Editing a minibinder against a Bola-like protein

The target is a Bola-like protein from Agaricomycetes: MSAQSPPTSSSSEGPVAKSIKEKLTSLLRPSELTVTNDSWQHRHHAAMRAQGGGNGETHFTVQVVSEEFKGKTTMQRHRMIYSALSDEMSAGLHALSLKTKTSEELRKAEEGRTQS

The starting binder has 71 residues: DEEDDDDDDDERQEALVNLASNLIMRYKLRKRNGNGDDKEEFIKEIKEIIKELPPEDKKDVIEWFEEEINQ

The two are predicted to dock like this:
Amino acid sequence: MSAQSPPTSSSSEGPVAKSIKEKLTSLLRPSELTVTNDSWQHRHHAAMRAQGGGNGETHFTVQVVSEEFKGKTTMQRHRMIYSALSDEMSAGLHALSLKTKTSEELRKAEEGRTQS
Amino acid sequence: DEEDDDDDDDERQEALVNLASNLIMRYKLRKRNGNGDDKEEFIKEIKEIIKELPPEDKKDVIEWFEEEINQ
């Protein structure tokens, strides 16, 4: 009944993105987690591989908000994440762009943008 | 005037930590695959990155990389 809700027509999530979401959800219990496949932007050969995707899962941006980051340096946060995803790194993931915040840090960042 | 954009600095610093983390993981995977002898290039790149990091992050990068070197 809900084994694999296919997201539908165009939002095809590959196995690496799914694994990243599952592992980080278990590790960090985040209040926000966004995993975006950026492989096409990095290569700028996005000319016409766009027909189905399903090829490169090499570069991702991960935005994650978790209270588990409280009291940790940015490097400690990144080490947790990269260590949890070492299998994906071995399988072809070349880069993650990590944006790690607590809820308070997210709120301060949003206030800095609007107070200009 | 715009030299005081703190959000850009935080994003840049996190991007630098991200590059260092990727280099350390790449070094670890190269050793696991039987490659070797390039640690000097990794040391050089990591040293450039950490010059711009806060002291706590710099210390953590150095500790993790030394662990991977010494395994």

All structures and binding effects described here come from computation, not from measurement.

Trial 1 makes four edits to the starting binder, V17A, N22Q, V61A and E67D, and the predicted interaction with the target is favoured. In the binder's first helix, A17 only grazes target T74, M75 and H78, while the longer Q22 moves its hydrogen bond from the backbone of target H94 to that of L96. In the third helix, A61 still touches target M75 and D67 keeps the salt bridge to R79. Binder A20 now meets M75 and S21 hydrogen-bonds to H78, although E14 loses T74 and H78. Smaller side chains may let the helices settle closer, but no single edit can take the credit. All four carry forward as the baseline, the best design so far.

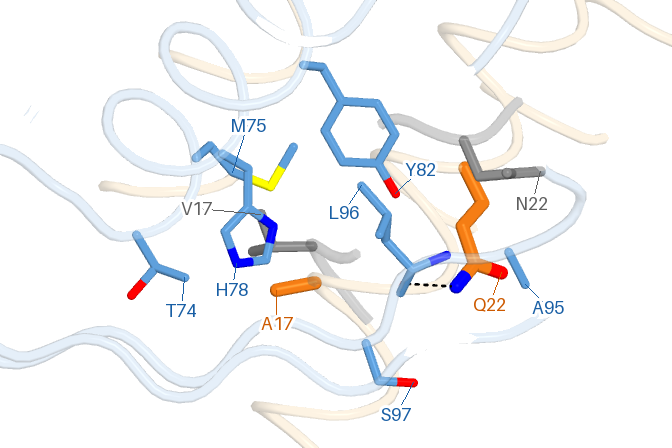
V17A and N22Q near target T74, M75, H78 and L96, with old side chains gray, new ones orange and target residues blue. The close-ups each come from a single predicted structure, whose polar contacts are dashed; the description keeps to bonds found in a majority of the models.

With E14R and L53Y in place, trial 2 is predicted to underperform the baseline. Binder position 14 lies against target K99, so arginine puts two positive charges together. Y53, in a binder loop, touches target M75 as leucine did. Either repulsion or the bulkier ring could be responsible, and both edits are dropped.

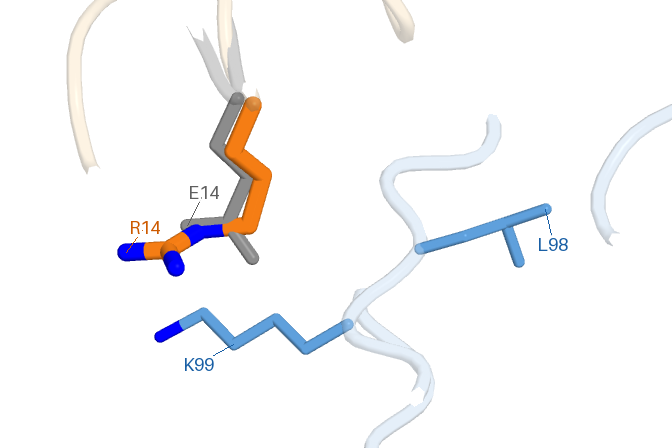
E14R beside target L98 and K99.

Trial 3, with S21N and E63D, gives a predicted loss in affinity. Binder N21 keeps serine's hydrogen bond to target H78 and adds contact with M75, but A20 loses its own contact there. Position 63 only brushes target R79 either way. Asparagine may crowd a site that suits serine, though the contacts do not settle this. The baseline stands.

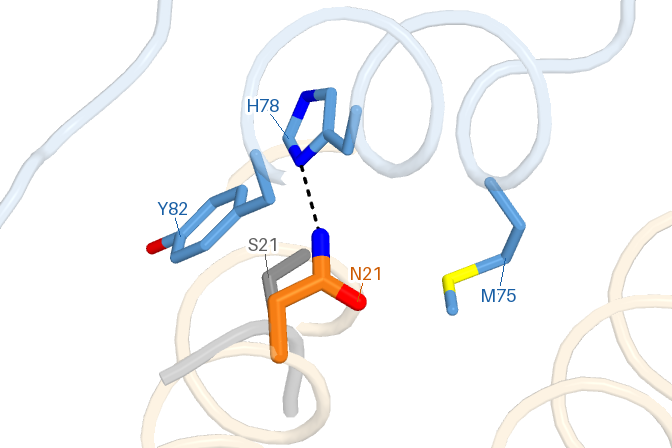
S21N among target M75, H78 and Y82.

Given M25A, L29R, E56K and D57L in trial 4, predicted binding stays about level. Binder A25 keeps target Y82 but no longer reaches M89, while R29 hydrogen-bonds to the backbone of M89 and L93. K56 loses touch with target T73, and L57 stays against T74 and M75 without aspartate's backbone hydrogen bonds. Gains and losses may cancel, and nothing is kept.

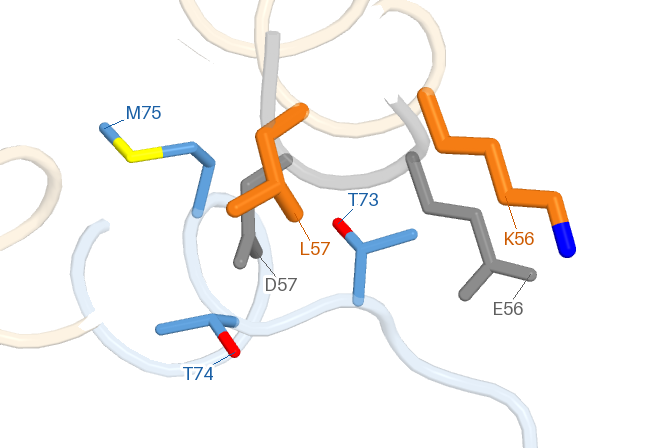
D57L and E56K near target T73, T74 and M75.

Trial 5 combines E14I, N18L, I24S and W64N, and is expected to perform far worse than the baseline. The variant cannot be placed reliably on the target, so only the old contacts can guide us. Binder N18 hydrogen-bonds to the backbone of target L98, which a leucine side chain cannot do, and W64 covers M75, H78, R79 and Y82, a surface too broad for asparagine. These seem likelier causes than the edits at E14, which touches only K99, or I24, which skims M75. All four are discarded.

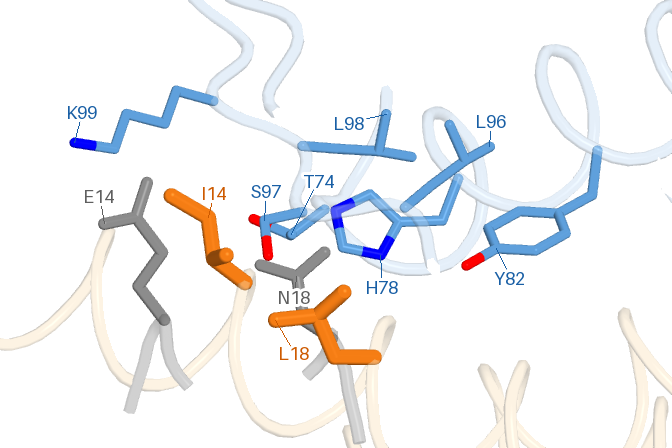
N18L and E14I near target H78, L98 and K99, with the variant laid onto the earlier design's pose.

Under trial 6's R26W, E56D, D60N and D67K, the modelled interaction is essentially unaffected. Binder W26 gains contact and a backbone hydrogen bond at target H94, while K67 replaces the salt bridge to R79 with a like charge. N60 preserves the hydrogen bond to target T73, which the shorter D56 scarcely reaches. The new contact may offset the charge penalty, or neither may matter much. The baseline is unchanged.

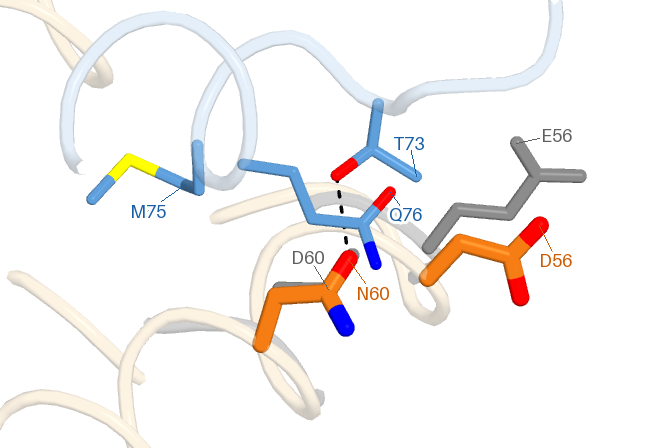
D60N and E56D near target T73, M75 and Q76.

With E14F and A17Q, trial 7 is predicted to roughly match the baseline. Binder F14 rests against target K99 as glutamate did, and Q17 makes firmer contact with T74 than alanine. Position 14 apparently does not require a negative charge here. Neither edit is adopted.

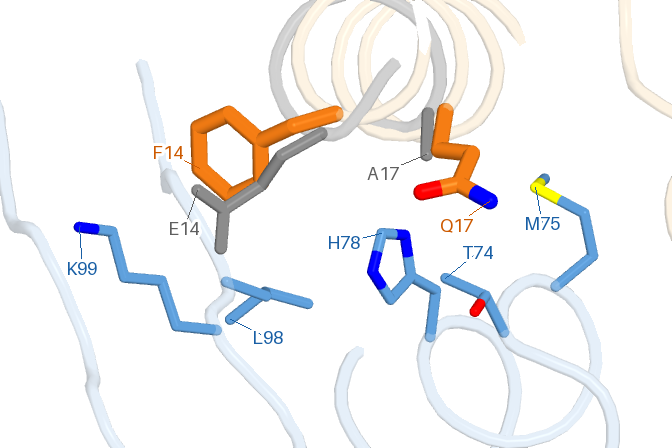
A17Q and E14F near target T74, H78 and K99.

Trial 8 pairs L29R with L53M and yields a predicted gain in affinity. Binder R29 gives up leucine's contact with target M89 to hydrogen-bond to the backbone of L93, a natural use of a long hydrogen-bond donor beside a loop. The flexible M53 stays against target M75. Elsewhere, binder E14 gains contact with L98 and hydrogen bonds to H78 and the T100 backbone. L29R brought no net gain with different partners in trial 4, so the credit goes to the pair, and this becomes the baseline.

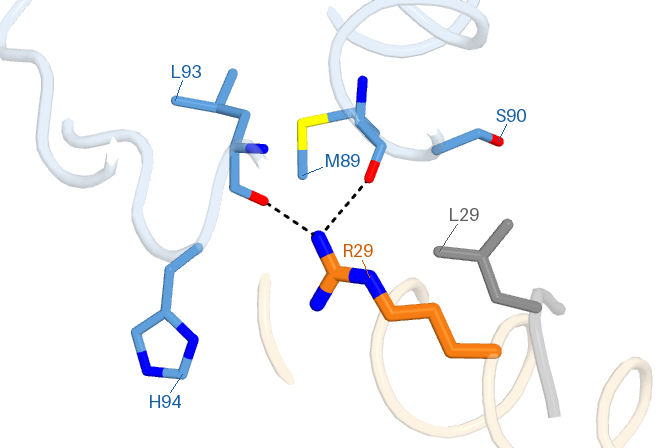
L29R near target M89, S90, L93 and H94.

Given N18L, Q22V, M53I and D57T in trial 9, predicted binding drops sharply. Binder L18 and V22 lose the hydrogen bonds to the target strand backbone at L98 and L96, and T57 loses those to T74 and M75. I53 no longer holds M75, and E14 also sheds contacts. Both variants carrying N18L fare very poorly, which suggests that this strand needs polar partners, although the edit is never tested alone. The baseline is retained.

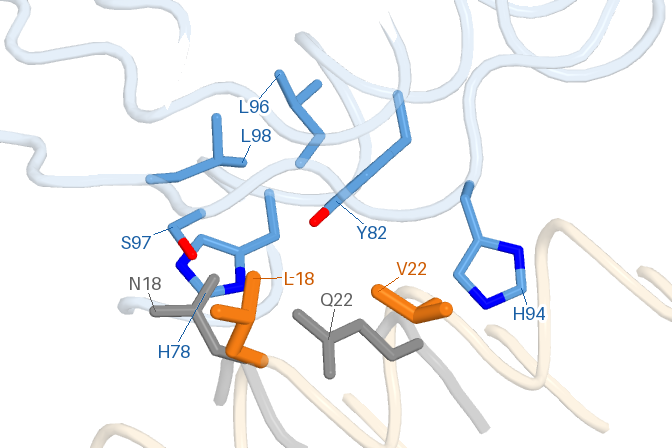
N18L and Q22V near target H78, Y82, L96 and L98.

Trial 10, carrying K47M and D60S, is expected to perform on par with the baseline. Binder position 47, in the second helix, has no lasting target contact with either residue. S60 loses target Q76 but still hydrogen-bonds to T73, so a small hydroxyl appears sufficient. Neither edit carries forward.

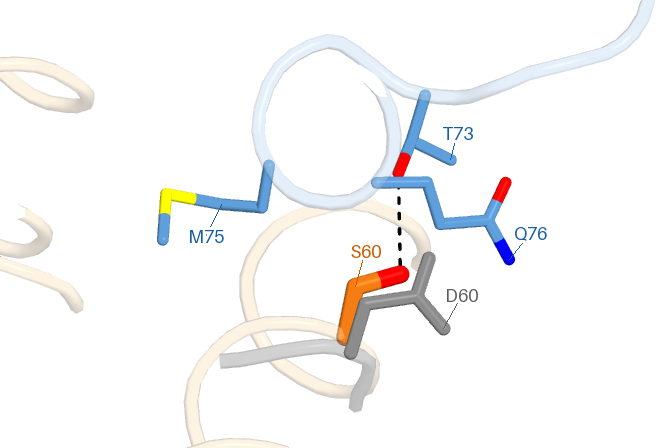
D60S near target T73, M75 and Q76.

Under N35R and E56A in trial 11, the computed interaction is largely unaffected. Binder loop position 35 makes no stable contact before or after, and position 56 only grazes target T73 as glutamate or alanine. There is little here to gain or lose, and the baseline stays.

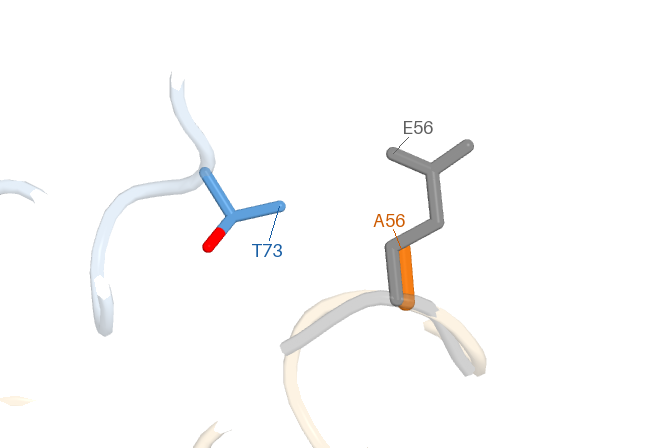
E56A beside target T73.

With E56A and D60S together, trial 12 is predicted to about match the baseline. Binder A56 again brushes target T73, and S60 keeps its hydrogen bond there while letting go of Q76. Even removing both negative charges seems tolerable at this edge. The edits are not kept.

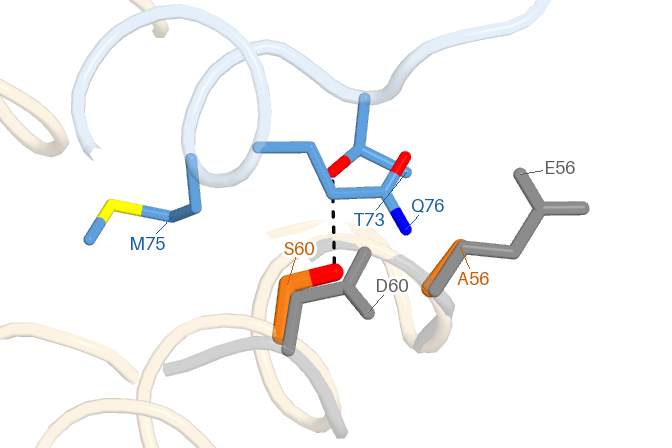
D60S and E56A near target T73, M75 and Q76.

Trial 13 introduces S21H and M53F, with a large predicted loss in affinity. Binder H21 loses serine's hydrogen bond to target H78 and lies against Y82 and M89, while F53 still meets M75. Binder A17, N18 and A20 each lose a contact, as though added bulk displaced the first helix. This echoes the larger residue at 21 in trial 3, but also the aromatic at 53 in trial 2, so either could be responsible. Both are dropped.

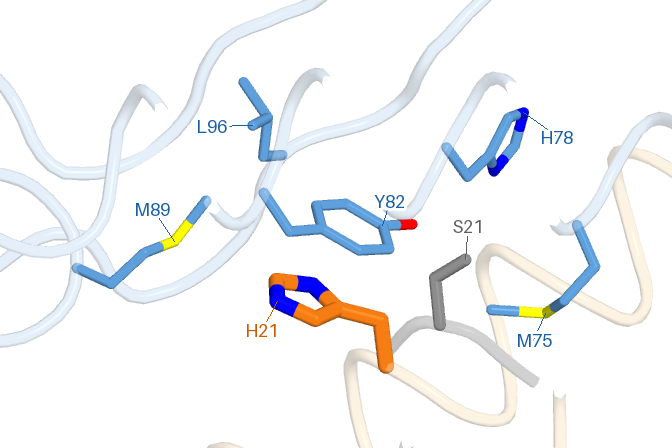
S21H among target H78, Y82 and M89.

Given E2N, E14R, D57N and D60E in trial 14, predicted binding holds roughly level. Binder R14 loses the hydrogen bonds to target H78 and T100 and brings a like charge near K99, yet the contacts do not explain why this costs so little. It does weaken the case against E14R in trial 2. N57 keeps the backbone hydrogen bonds to target T74 and M75, E60 bonds to Q76 instead of T73, and position 2 stays out of contact. The baseline remains.

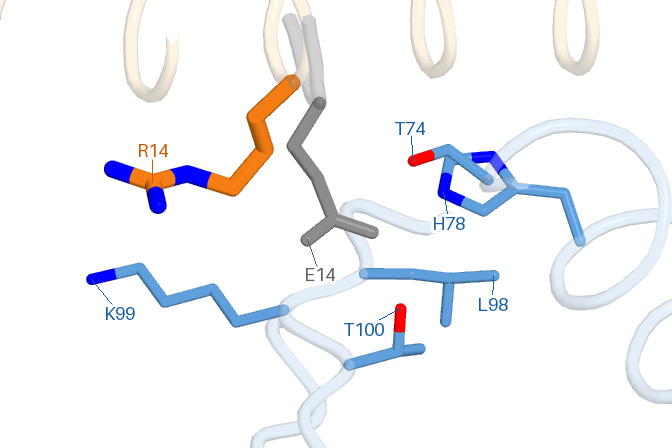
E14R near target H78, K99 and T100.

Trial 15 takes only D57N and D60E, and is expected to perform much like the baseline. Binder N57 holds the same backbone groups and adds a hydrogen bond to target T73, while E60 gives up that bond and leans on M75 and Q76. Position 57 evidently can make its bonds without a charge. Neither edit is retained.

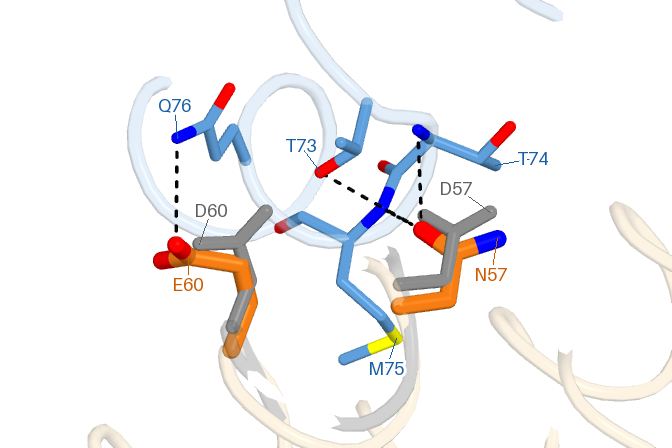
D57N and D60E near target T73, T74, M75 and Q76.

Under trial 16's M25W and D67Y, the predicted interaction is about the same. Binder W25 keeps target Y82 and M89 and adds a hydrogen bond to the L93 backbone, while Y67 loses the salt bridge to R79. As in trial 6, a gain elsewhere could mask the loss of that bridge. The baseline holds.

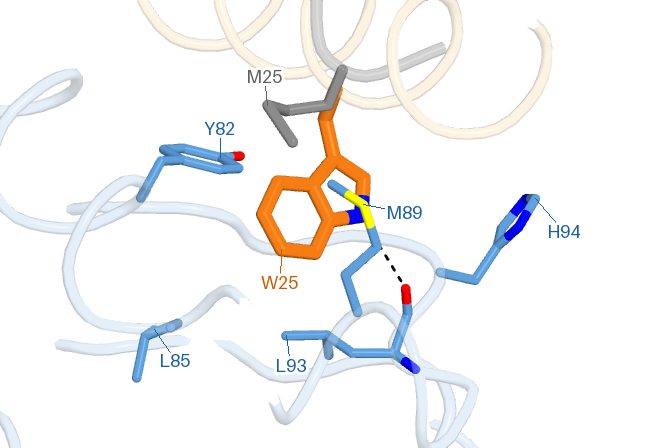
M25W near target Y82, M89 and L93.

With D7G and D60S, trial 17 is predicted to roughly match the baseline. Binder G7 loses only a faint contact with target A109 and G112, and S60 once more preserves the hydrogen bond to T73. Neither side chain replaced seems essential, and the baseline is unchanged.

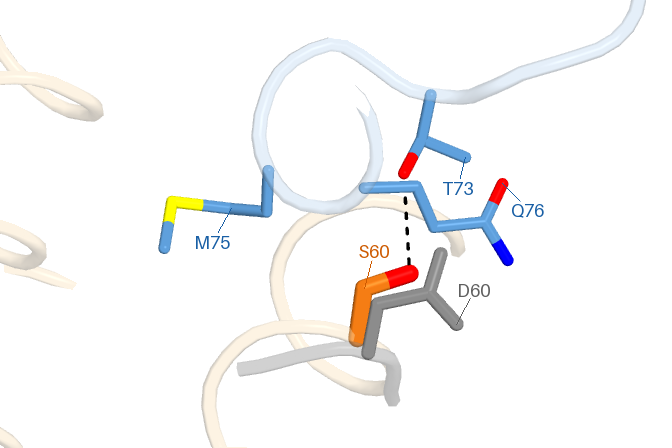
D60S beside target T73, M75 and Q76.

The best design overall comes from trial 8. It carries V17A, N22Q, L29R, L53M, V61A and E67D, has a confidently modelled interface, and is predicted to bind better than the start: DEEDDDDDDDERQEALANLASQLIMRYKRRKRNGNGDDKEEFIKEIKEIIKEMPPEDKKDAIEWFEDEINQ

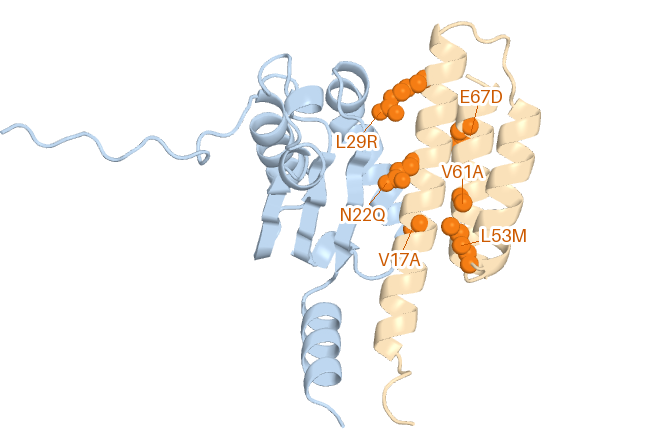
The final complex, with the target pale blue, the binder pale orange and side chains that differ from the start as orange spheres.

The predictions favour a binder that offers hydrogen bonds to the target's backbone: N18 and Q22 for the strand at L98 and L96, R29 for the loop at L93, and aspartate or asparagine at 57 for T74 and M75. Around target M75 they favour nonpolar contact from small A20 and A61, flexible M53 and broad W64, with a small polar S21 facing H78 and Y82. Binder positions 14, 25, 56, 60 and 67 appear more forgiving, and 60 accepts several polar side chains. Since the edits come in groups, the cautions are inferences: avoid hydrophobic replacements at 18 and 22, larger residues at 21, aromatics at 53, and shrinking W64.